# Mutating a nanobody against a bacterial DUF3168 domain-containing protein

Target sequence: MEEWENTLKEIFNEIDDYLEDMYGGLYPLHPSRSSRGATANKSYDGLFDVGASFSAGYGSQYGRGWIFDIHIATLTQVSSDIRDKIYDDAVRILQALLSEHYPDRNIRVEKDGSVFKIFGDLKILYKKPD

Starting nanobody, numbered sequentially along the chain: DVQLVESGGGLVQAGGSLGLSCAASGTLFNIARKGWYRQAPGKQREMVATSIIGDIAFYADSAKGRFTISRDNAKNTVYLQMNSLKPEDTAVYYCNYKWRRGGGKSERYWGQGTQVTVSS

Structure prediction before any mutation:
């Protein structure tokens, strides 16, 4: 039904694969976390859970959009420097892949307070059911 | 079929430079990512540098400022220029291409590797 959501999942899987390759050895997994590749959903295994959740935009300067989030599944304290590196890499990949999939649309990723937000010309991305 | 062939490895003294290349043969489709990985004896394979669509490149901390990934799309070739080499850079270096297939699937292809040995 939601072509946009399927495309986002593909993009998040690519980001997750990159983050696991580059950073996956930095921290021990949370004891409840499955090893990388042990599940059918990259969000449920390995060190990284990459996703987004819809935001109606209340109180946001950017309005409606999707809050981009990376959860690092470890009990180890992750320094702000390392967290910033991970997000910087991920956001650069995210913007590049969004531009590849939707070259004719104004879709941006920007910091909105303490979170990153995907916003812009999103309403056209939903196709009507046949 | 796609084959990846690495070249440019060898023996070099610490502080020296080497340029690696990886030529892809066969018809290349929708390439999502190209990268260089290395594996030292007794260690896990690690990503060293990667190139994602456009000119976006990422480097492991151990490689930043010393290594540069580049590509020549007309020759289907990706390069790794390695400068200021250290003995801890000694490893077999592998190139890896990742093709995007529809439906969220992708395939990775690996070369056979090229040995880089850095003497002190």
């Amino acid at each position: 039904m939601e072509e946009w959501e399927n495309t986002l999942k593909e993009i998040f899987n690519e980001i997750d694969d990159y983050l696991e390759d580059m950073y996956g050895g930095l921290y021990p997994l949370h004891p409840s976390r499955s090893s990388r590749g042990a599940t059918a959903n990259k969000s449920y295994d390995g060190l990284f859970d990459v996703g987004a959740s819809f935001s109606a935009g209340y109180g946001s300067q950017y309005g409606r959009g999707w809050i981009f989030d990376i959860h690092i599944a470890t009990l180890t304290q992750v320094s702000s420097d390392i967290r910033d590196k991970i997000y910087d890499d991920a956001v650069r990949i995210l913007q590049a892949l969004l531009s590849e999939h939707y070259p004719d649309r104004n879709i941006r990723v920007e910091k909105d307070g303490s979170v990153f937000k995907i916003f812009g010309d999103l309403k056209i991305l939903y196709k009507k059911p046949d | 079929d796609v084959q990846l062939v690495e070249s440019g490895g060898g023996l070099v003294q610490a502080g020296g430079s080497l340029g690696l290349s990886c030529a892809a043969s066969g018809t290349l489709f929708n390439i999502a990512r190209k990268g260089w990985y290395r594996q030292a004896p007794g260690k896990q394979r690690e990503m060293v540098a990667t190139s994602i669509i456009g000119d976006i490149a990422f480097y492991a901390d151990s490689a930043k400022g010393r290594f540069t990934i580049s590509r020549d799309n007309a020759k289907n070739t990706v390069y790794l220029q390695m400068n200021s080499l250290k003995p801890e850079d000694t490893a077999v270096y592998y190139c890896n291409y990742k093709w995007r297939r529809g439906g969220g699937k992708s395939e990775r292809y690996w070369g056979q590797g090229t040995q880089v040995t850095v003497s002190s």

Every verdict on binding comes from scoring a predicted interface, so structures and outcomes alike are computed, not measured.

## 1. R100->Y

Q: Binder R100, in CDR3, forms a salt bridge with target E100. What happens with tyrosine in its place?

A: The variant scores far below the starting design, which remains the incumbent. No reliable pose emerges, suggesting that this version of the loop depends on arginine's positive charge.

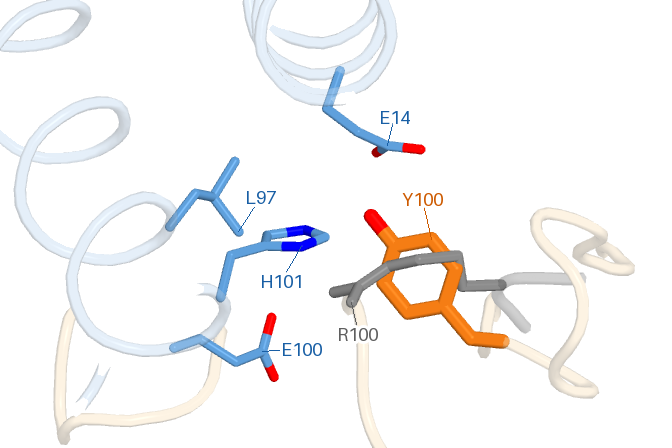
R100->Y is overlaid on the earlier pose near target E14, L97, E100 and H101, with the old side chain gray, the new one orange and target residues blue. Only one of the repeated predictions is pictured each time, with dashes for its possible hydrogen bonds; a bond that most other predictions lack is treated as absent in the text.

## 2. I56->A/Y59->M/R100->S/S106->L

Q: Binder R100 pairs with target E100, while I56 grazes target R92 and A96, Y59 grazes M22, and S106 grazes E14. How does replacing all four fare?

A: The modelled interface deteriorates sharply, and the binder cannot be placed with confidence. Losing R100 again is a plausible cause, though the other mutations may contribute.

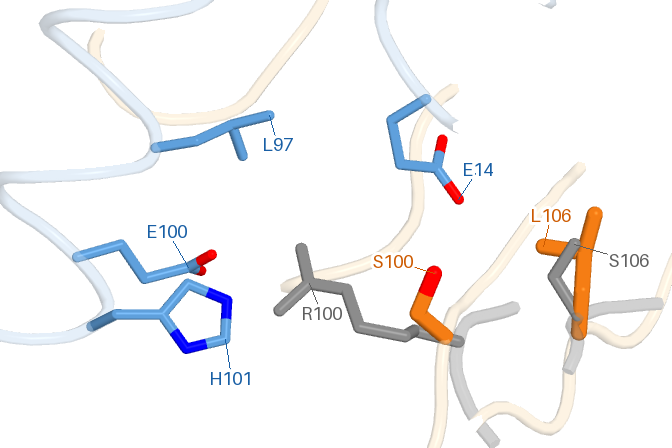
R100->S/S106->L is overlaid on the earlier pose near target E14, L97, E100 and H101.

## 3. Y59->D

Q: Binder Y59, in CDR2, only brushes target M22. Does aspartate make a difference?

A: It comes out behind in the prediction. D59 still brushes M22, but binder I53 loses its packing against target A96. An added negative charge may suit this acidic target poorly.

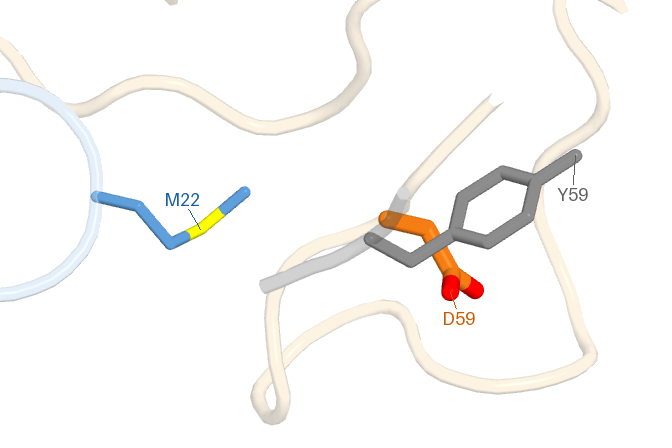
Y59->D is shown beside target M22.

## 4. R108->N

Q: Binder R108, in CDR3, forms salt bridges with target D17 and D21 but lies near the like-charged target R36. What does neutral asparagine do?

A: This variant falls far behind, with no dependable pose. Attraction to the aspartates probably outweighs any repulsion from R36.

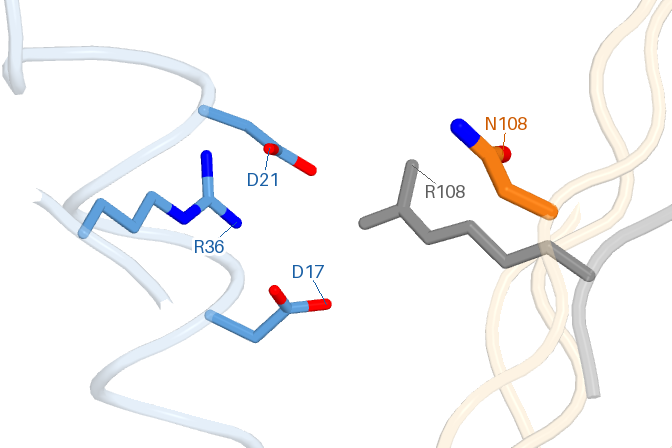
R108->N is shown with target D17, D21 and R36.

## 5. A57->Y

Q: Binder A57, in CDR2, makes only glancing contact with target R92. What follows from a much larger side chain?

A: The modelled interface improves, and this variant becomes the incumbent. Y57 still only skims R92, while binder K98 gains packing against target E14. The local contacts do not explain the gain, which may be indirect.

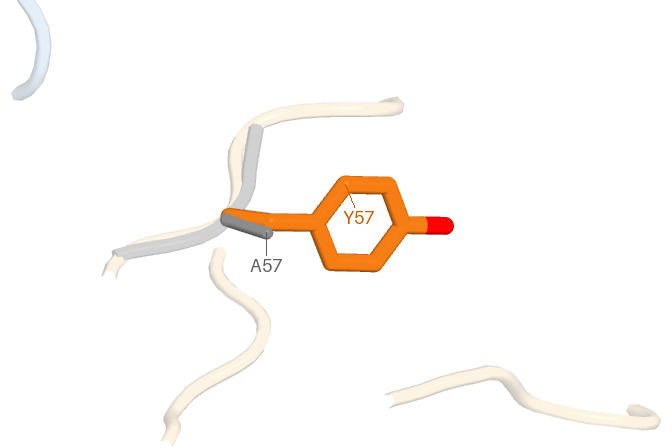
A57->Y is shown with no target residue near enough to draw.

## 6. R100->Y

Q: In the incumbent carrying Y57, binder R100 pairs with target E10. How does tyrosine fare in this setting?

A: It scores far below the incumbent. Y100 rests against E10, but that packing apparently cannot replace the salt bridge.

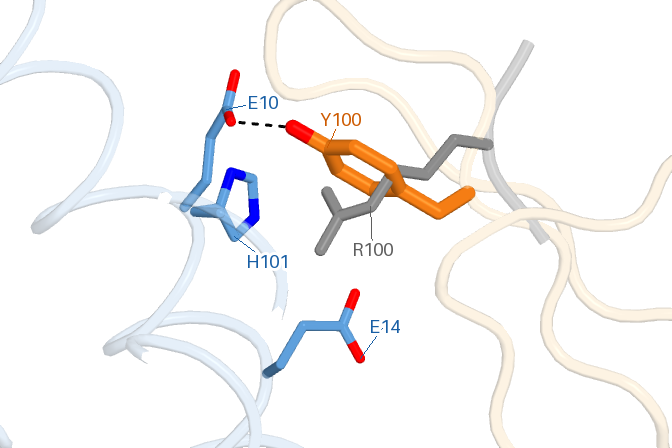
R100->Y is shown with target E10, E14 and H101.

## 7. I56->L

Q: Binder I56, in CDR2, scarcely reaches target R92 and A96. Does its isomer leucine behave differently?

A: Leucine comes out ahead in the prediction and is carried forward. L56 packs against target R92 and I93, although binder R33 loses a salt bridge to target E14 and binder K98 loses its packing there. Branching farther from the backbone may let leucine fit this nonpolar patch more closely.

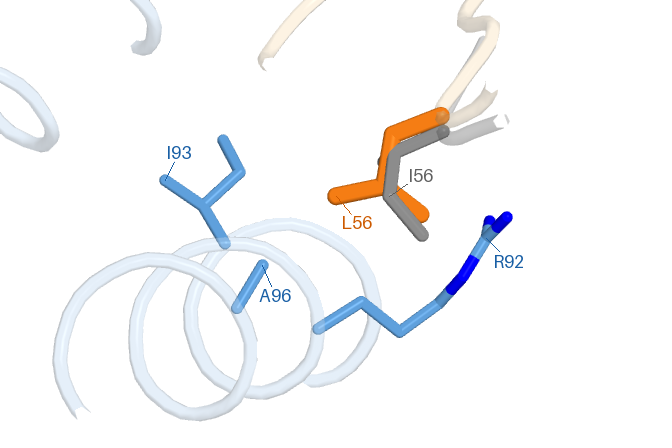
I56->L is shown with target R92, I93 and A96.

## 8. G103->Q

Q: Binder G103, in CDR3, lightly touches target E10. What does adding a glutamine side chain do?

A: The prediction is essentially level, so the incumbent stays. Q103 makes no lasting contact with the target, which probably explains why it matters so little.

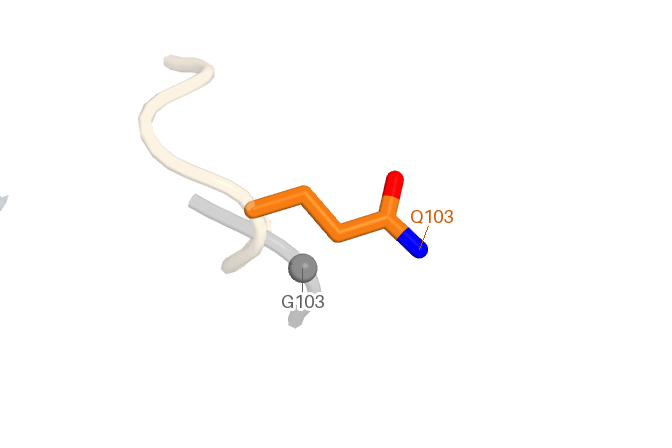
G103->Q is shown with no target residue within drawing range.

## 9. I53->V

Q: Binder I53, in CDR2, lies against target A96, L97 and E100. What if it is one carbon smaller?

A: The variant scores about the same and is not kept. V53 reaches the same residues, so the extra carbon seems dispensable.

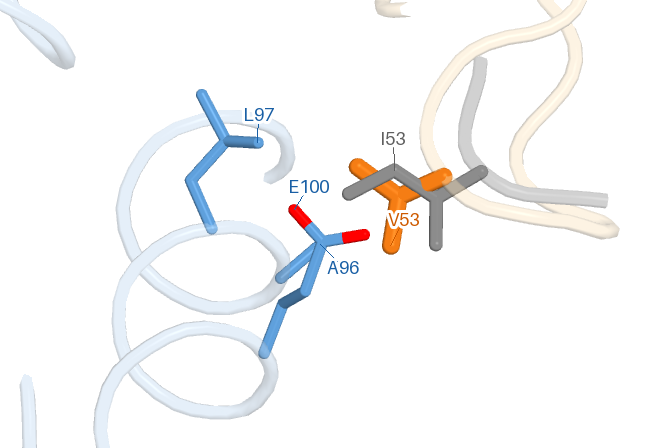
I53->V is shown with target A96, L97 and E100.

## 10. I53->V/K98->R/R100->Y/G103->Q

Q: Binder I53 packs against target A96, L97 and E100. In CDR3, K98 pairs with target E14 and D17, R100 now pairs with target E100, and G103 grazes target E10. What happens when all four change?

A: The combination scores above the incumbent and replaces it. Y100 packs against target E14 and D17 and hydrogen-bonds to D17, while Q103 makes a backbone hydrogen bond to target E10. V53 retains target A96 and E100, and R98 has no stable partner.

Elsewhere, binder R33 trades its salt bridges to target D17 and D21 for E14 and E100, and binder R108 releases D17. R33 may be taking over the former role of R100, which could explain why tyrosine is costly alone yet accepted here. No single mutation can be given the credit.

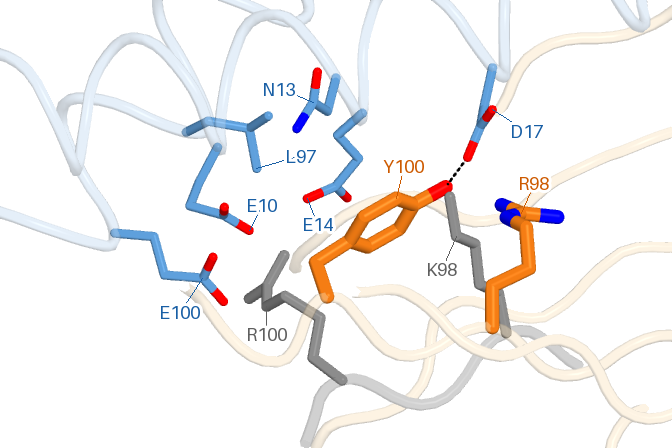
R100->Y/K98->R is shown with target E10, N13, E14, D17, L97 and E100.

## 11. L56->M/F58->Y/G104->L/R108->F

Q: Binder L56 and F58 share target R92 and I93, with F58 also covering Y18 and D89. Binder G104 makes a backbone hydrogen bond to target E10, and R108 pairs with target D21. How does this set fare?

A: The modelled interface deteriorates greatly. The pose shifts, with M56 occupying the former patch of F58, and Y58 moving to target Y18, D21 and M22. Y58 hydrogen-bonds to D21, while binder Y37 loses that bond. L104 and F108 have no consistent target contact. Losing their polar anchors may be responsible, but this cannot be separated from the CDR2 changes.

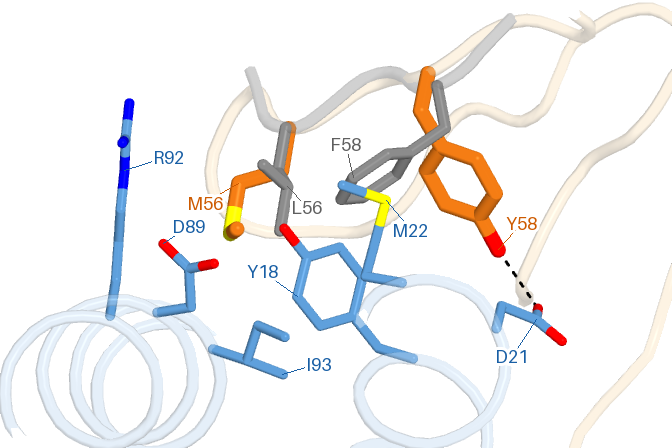
F58->Y/L56->M is shown near target Y18, D21, M22, D89, R92 and I93, with the old binder overlaid on the new pose.

## 12. S106->T

Q: Binder S106, in CDR3, skims target D17 and K42. Does an extra methyl group matter?

A: The prediction hardly moves, and the incumbent stands. T106 has no persistent target contact, suggesting a peripheral position, although binder R108 regains its salt bridge to target D17.

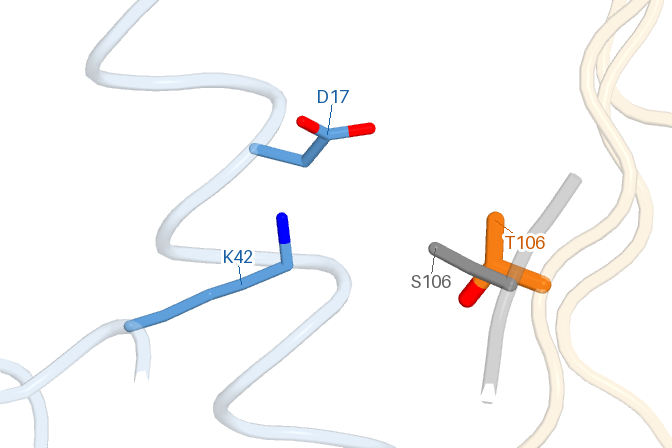
S106->T is shown with target D17 and K42.

## 13. K105->D

Q: Binder K105, in CDR3, has marginal contact with target E10. What does reversing its charge do?

A: The variant roughly ties with the incumbent, which is retained. D105 does not settle against the target, so its charge is probably too exposed to solvent to matter.

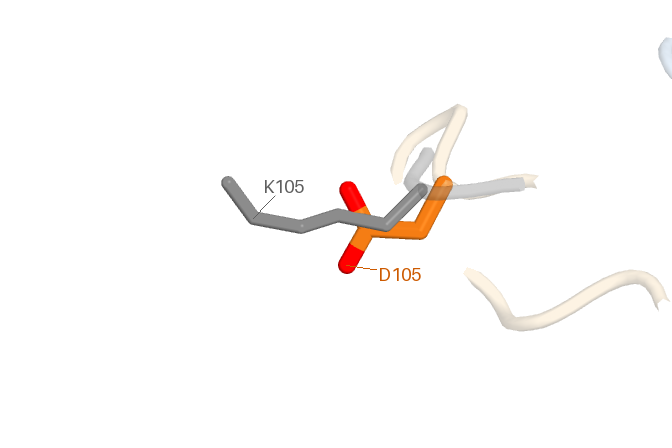
K105->D is shown with no target residue close enough to include.

## 14. V53->I/F58->L/Y59->D/Y100->F

Q: Binder V53 contacts target A96 and E100, F58 covers target Y18, D89, R92 and I93, and Y59 brushes target M22. Binder Y100 lies on target E14 and hydrogen-bonds to D17. What comes of changing them together?

A: The variant lands far behind in the prediction, without a trustworthy pose. Y59->D is already unfavorable alone in the starting design. Removing the ring of F58 and the hydroxyl of Y100 may add to the cost.

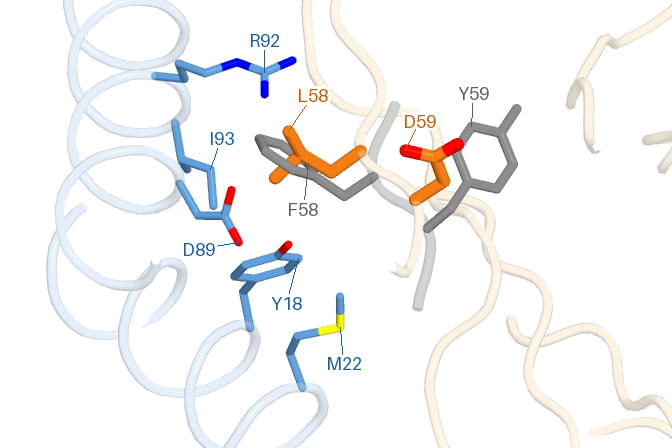
F58->L/Y59->D is shown with target Y18, M22, D89, R92 and I93.

## 15. R33->V/T50->F/K105->P/R108->K

Q: Binder R33, in CDR1, pairs with target E14 and E100, and T50 rests on target Y18. Binder K105 grazes target E10, and R108 pairs with target D21. How does the interface respond to these replacements?

A: It deteriorates markedly in the model. V33 touches E14 without a salt bridge, F50 stays on Y18, and K108 pairs with target D17 near the like-charged K42. Binder Y100 loses its hold on D17, though R98 gains a salt bridge to target E14. The missing charge at position 33 is a likely contributor, but no variant isolates it.

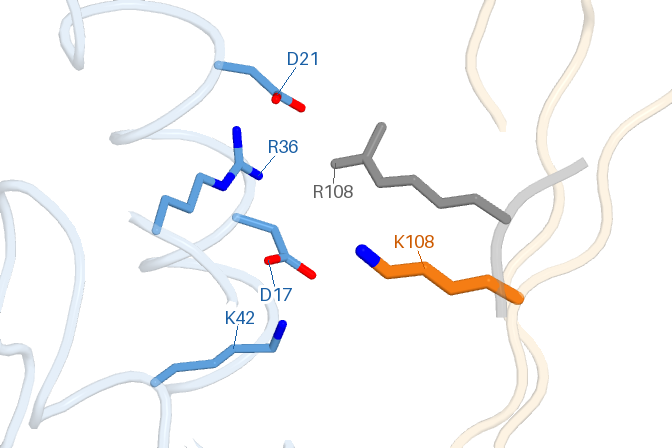
R108->K is shown with target D17, D21, R36 and K42.

## 16. Y100->D

Q: Binder Y100 packs against target E14 and D17, with a hydrogen bond to D17. What does aspartate do here?

A: The variant scores below the incumbent. D100 gives up those contacts and sits near target E10, so lost packing and charge repulsion probably both count against it.

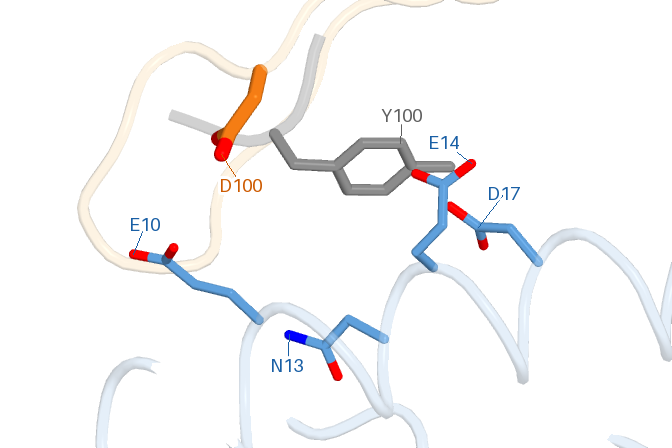
Y100->D is shown with target E10, N13, E14 and D17.

## The final design and what the target wants

Variant 10 is the best overall. It carries I53->V/I56->L/A57->Y/K98->R/R100->Y/G103->Q, and its confidently predicted interface scores far above that of the starting design.

Final sequence: DVQLVESGGGLVQAGGSLGLSCAASGTLFNIARKGWYRQAPGKQREMVATSIVGDLYFYADSAKGRFTISRDNAKNTVYLQMNSLKPEDTAVYYCNYRWYRGQGKSERYWGQGTQVTVSS

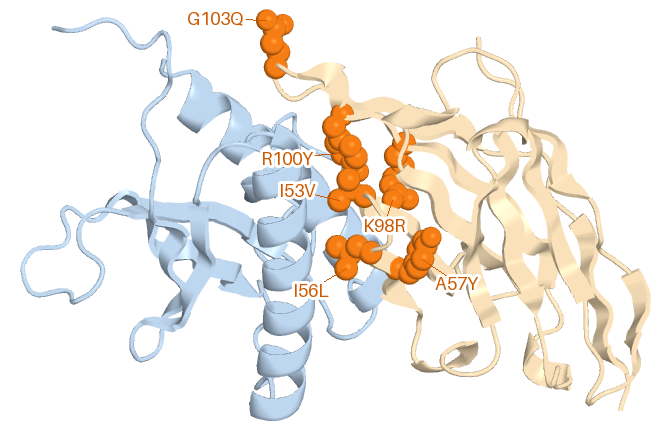
The final complex shows the target in pale blue and the binder in pale orange, with side chains that differ from the start as orange spheres.

The predictions favor positive charges and hydrogen-bond donors facing the target's acidic helices. Binder R33 pairs with target E14 and E100, while binder R108 and Y37 hold target D21. Binder positions 102 to 104 make backbone hydrogen bonds to target E10. The choice at binder position 100 depends on context: arginine is preferred in the earlier designs, and tyrosine comes out ahead only alongside the other mutations of variant 10.

They also favor close nonpolar packing beside this charged region. Binder F58 and L56 cover target R92 and I93, with leucine preferred to isoleucine at 56. Binder I52 also meets I93, M47 and T50 meet target Y18, and either valine or isoleucine at 53 suits target A96. Tyrosine is favored over alanine at binder position 57, despite little direct contact.

The predictions argue against aspartate at binder position 59 or 100, against neutralizing R108, and against removing R100 without compensating changes. Combinations that replace binder R33 or F58 also fare poorly, so the modelled interface is best served by keeping that arginine and that aromatic ring.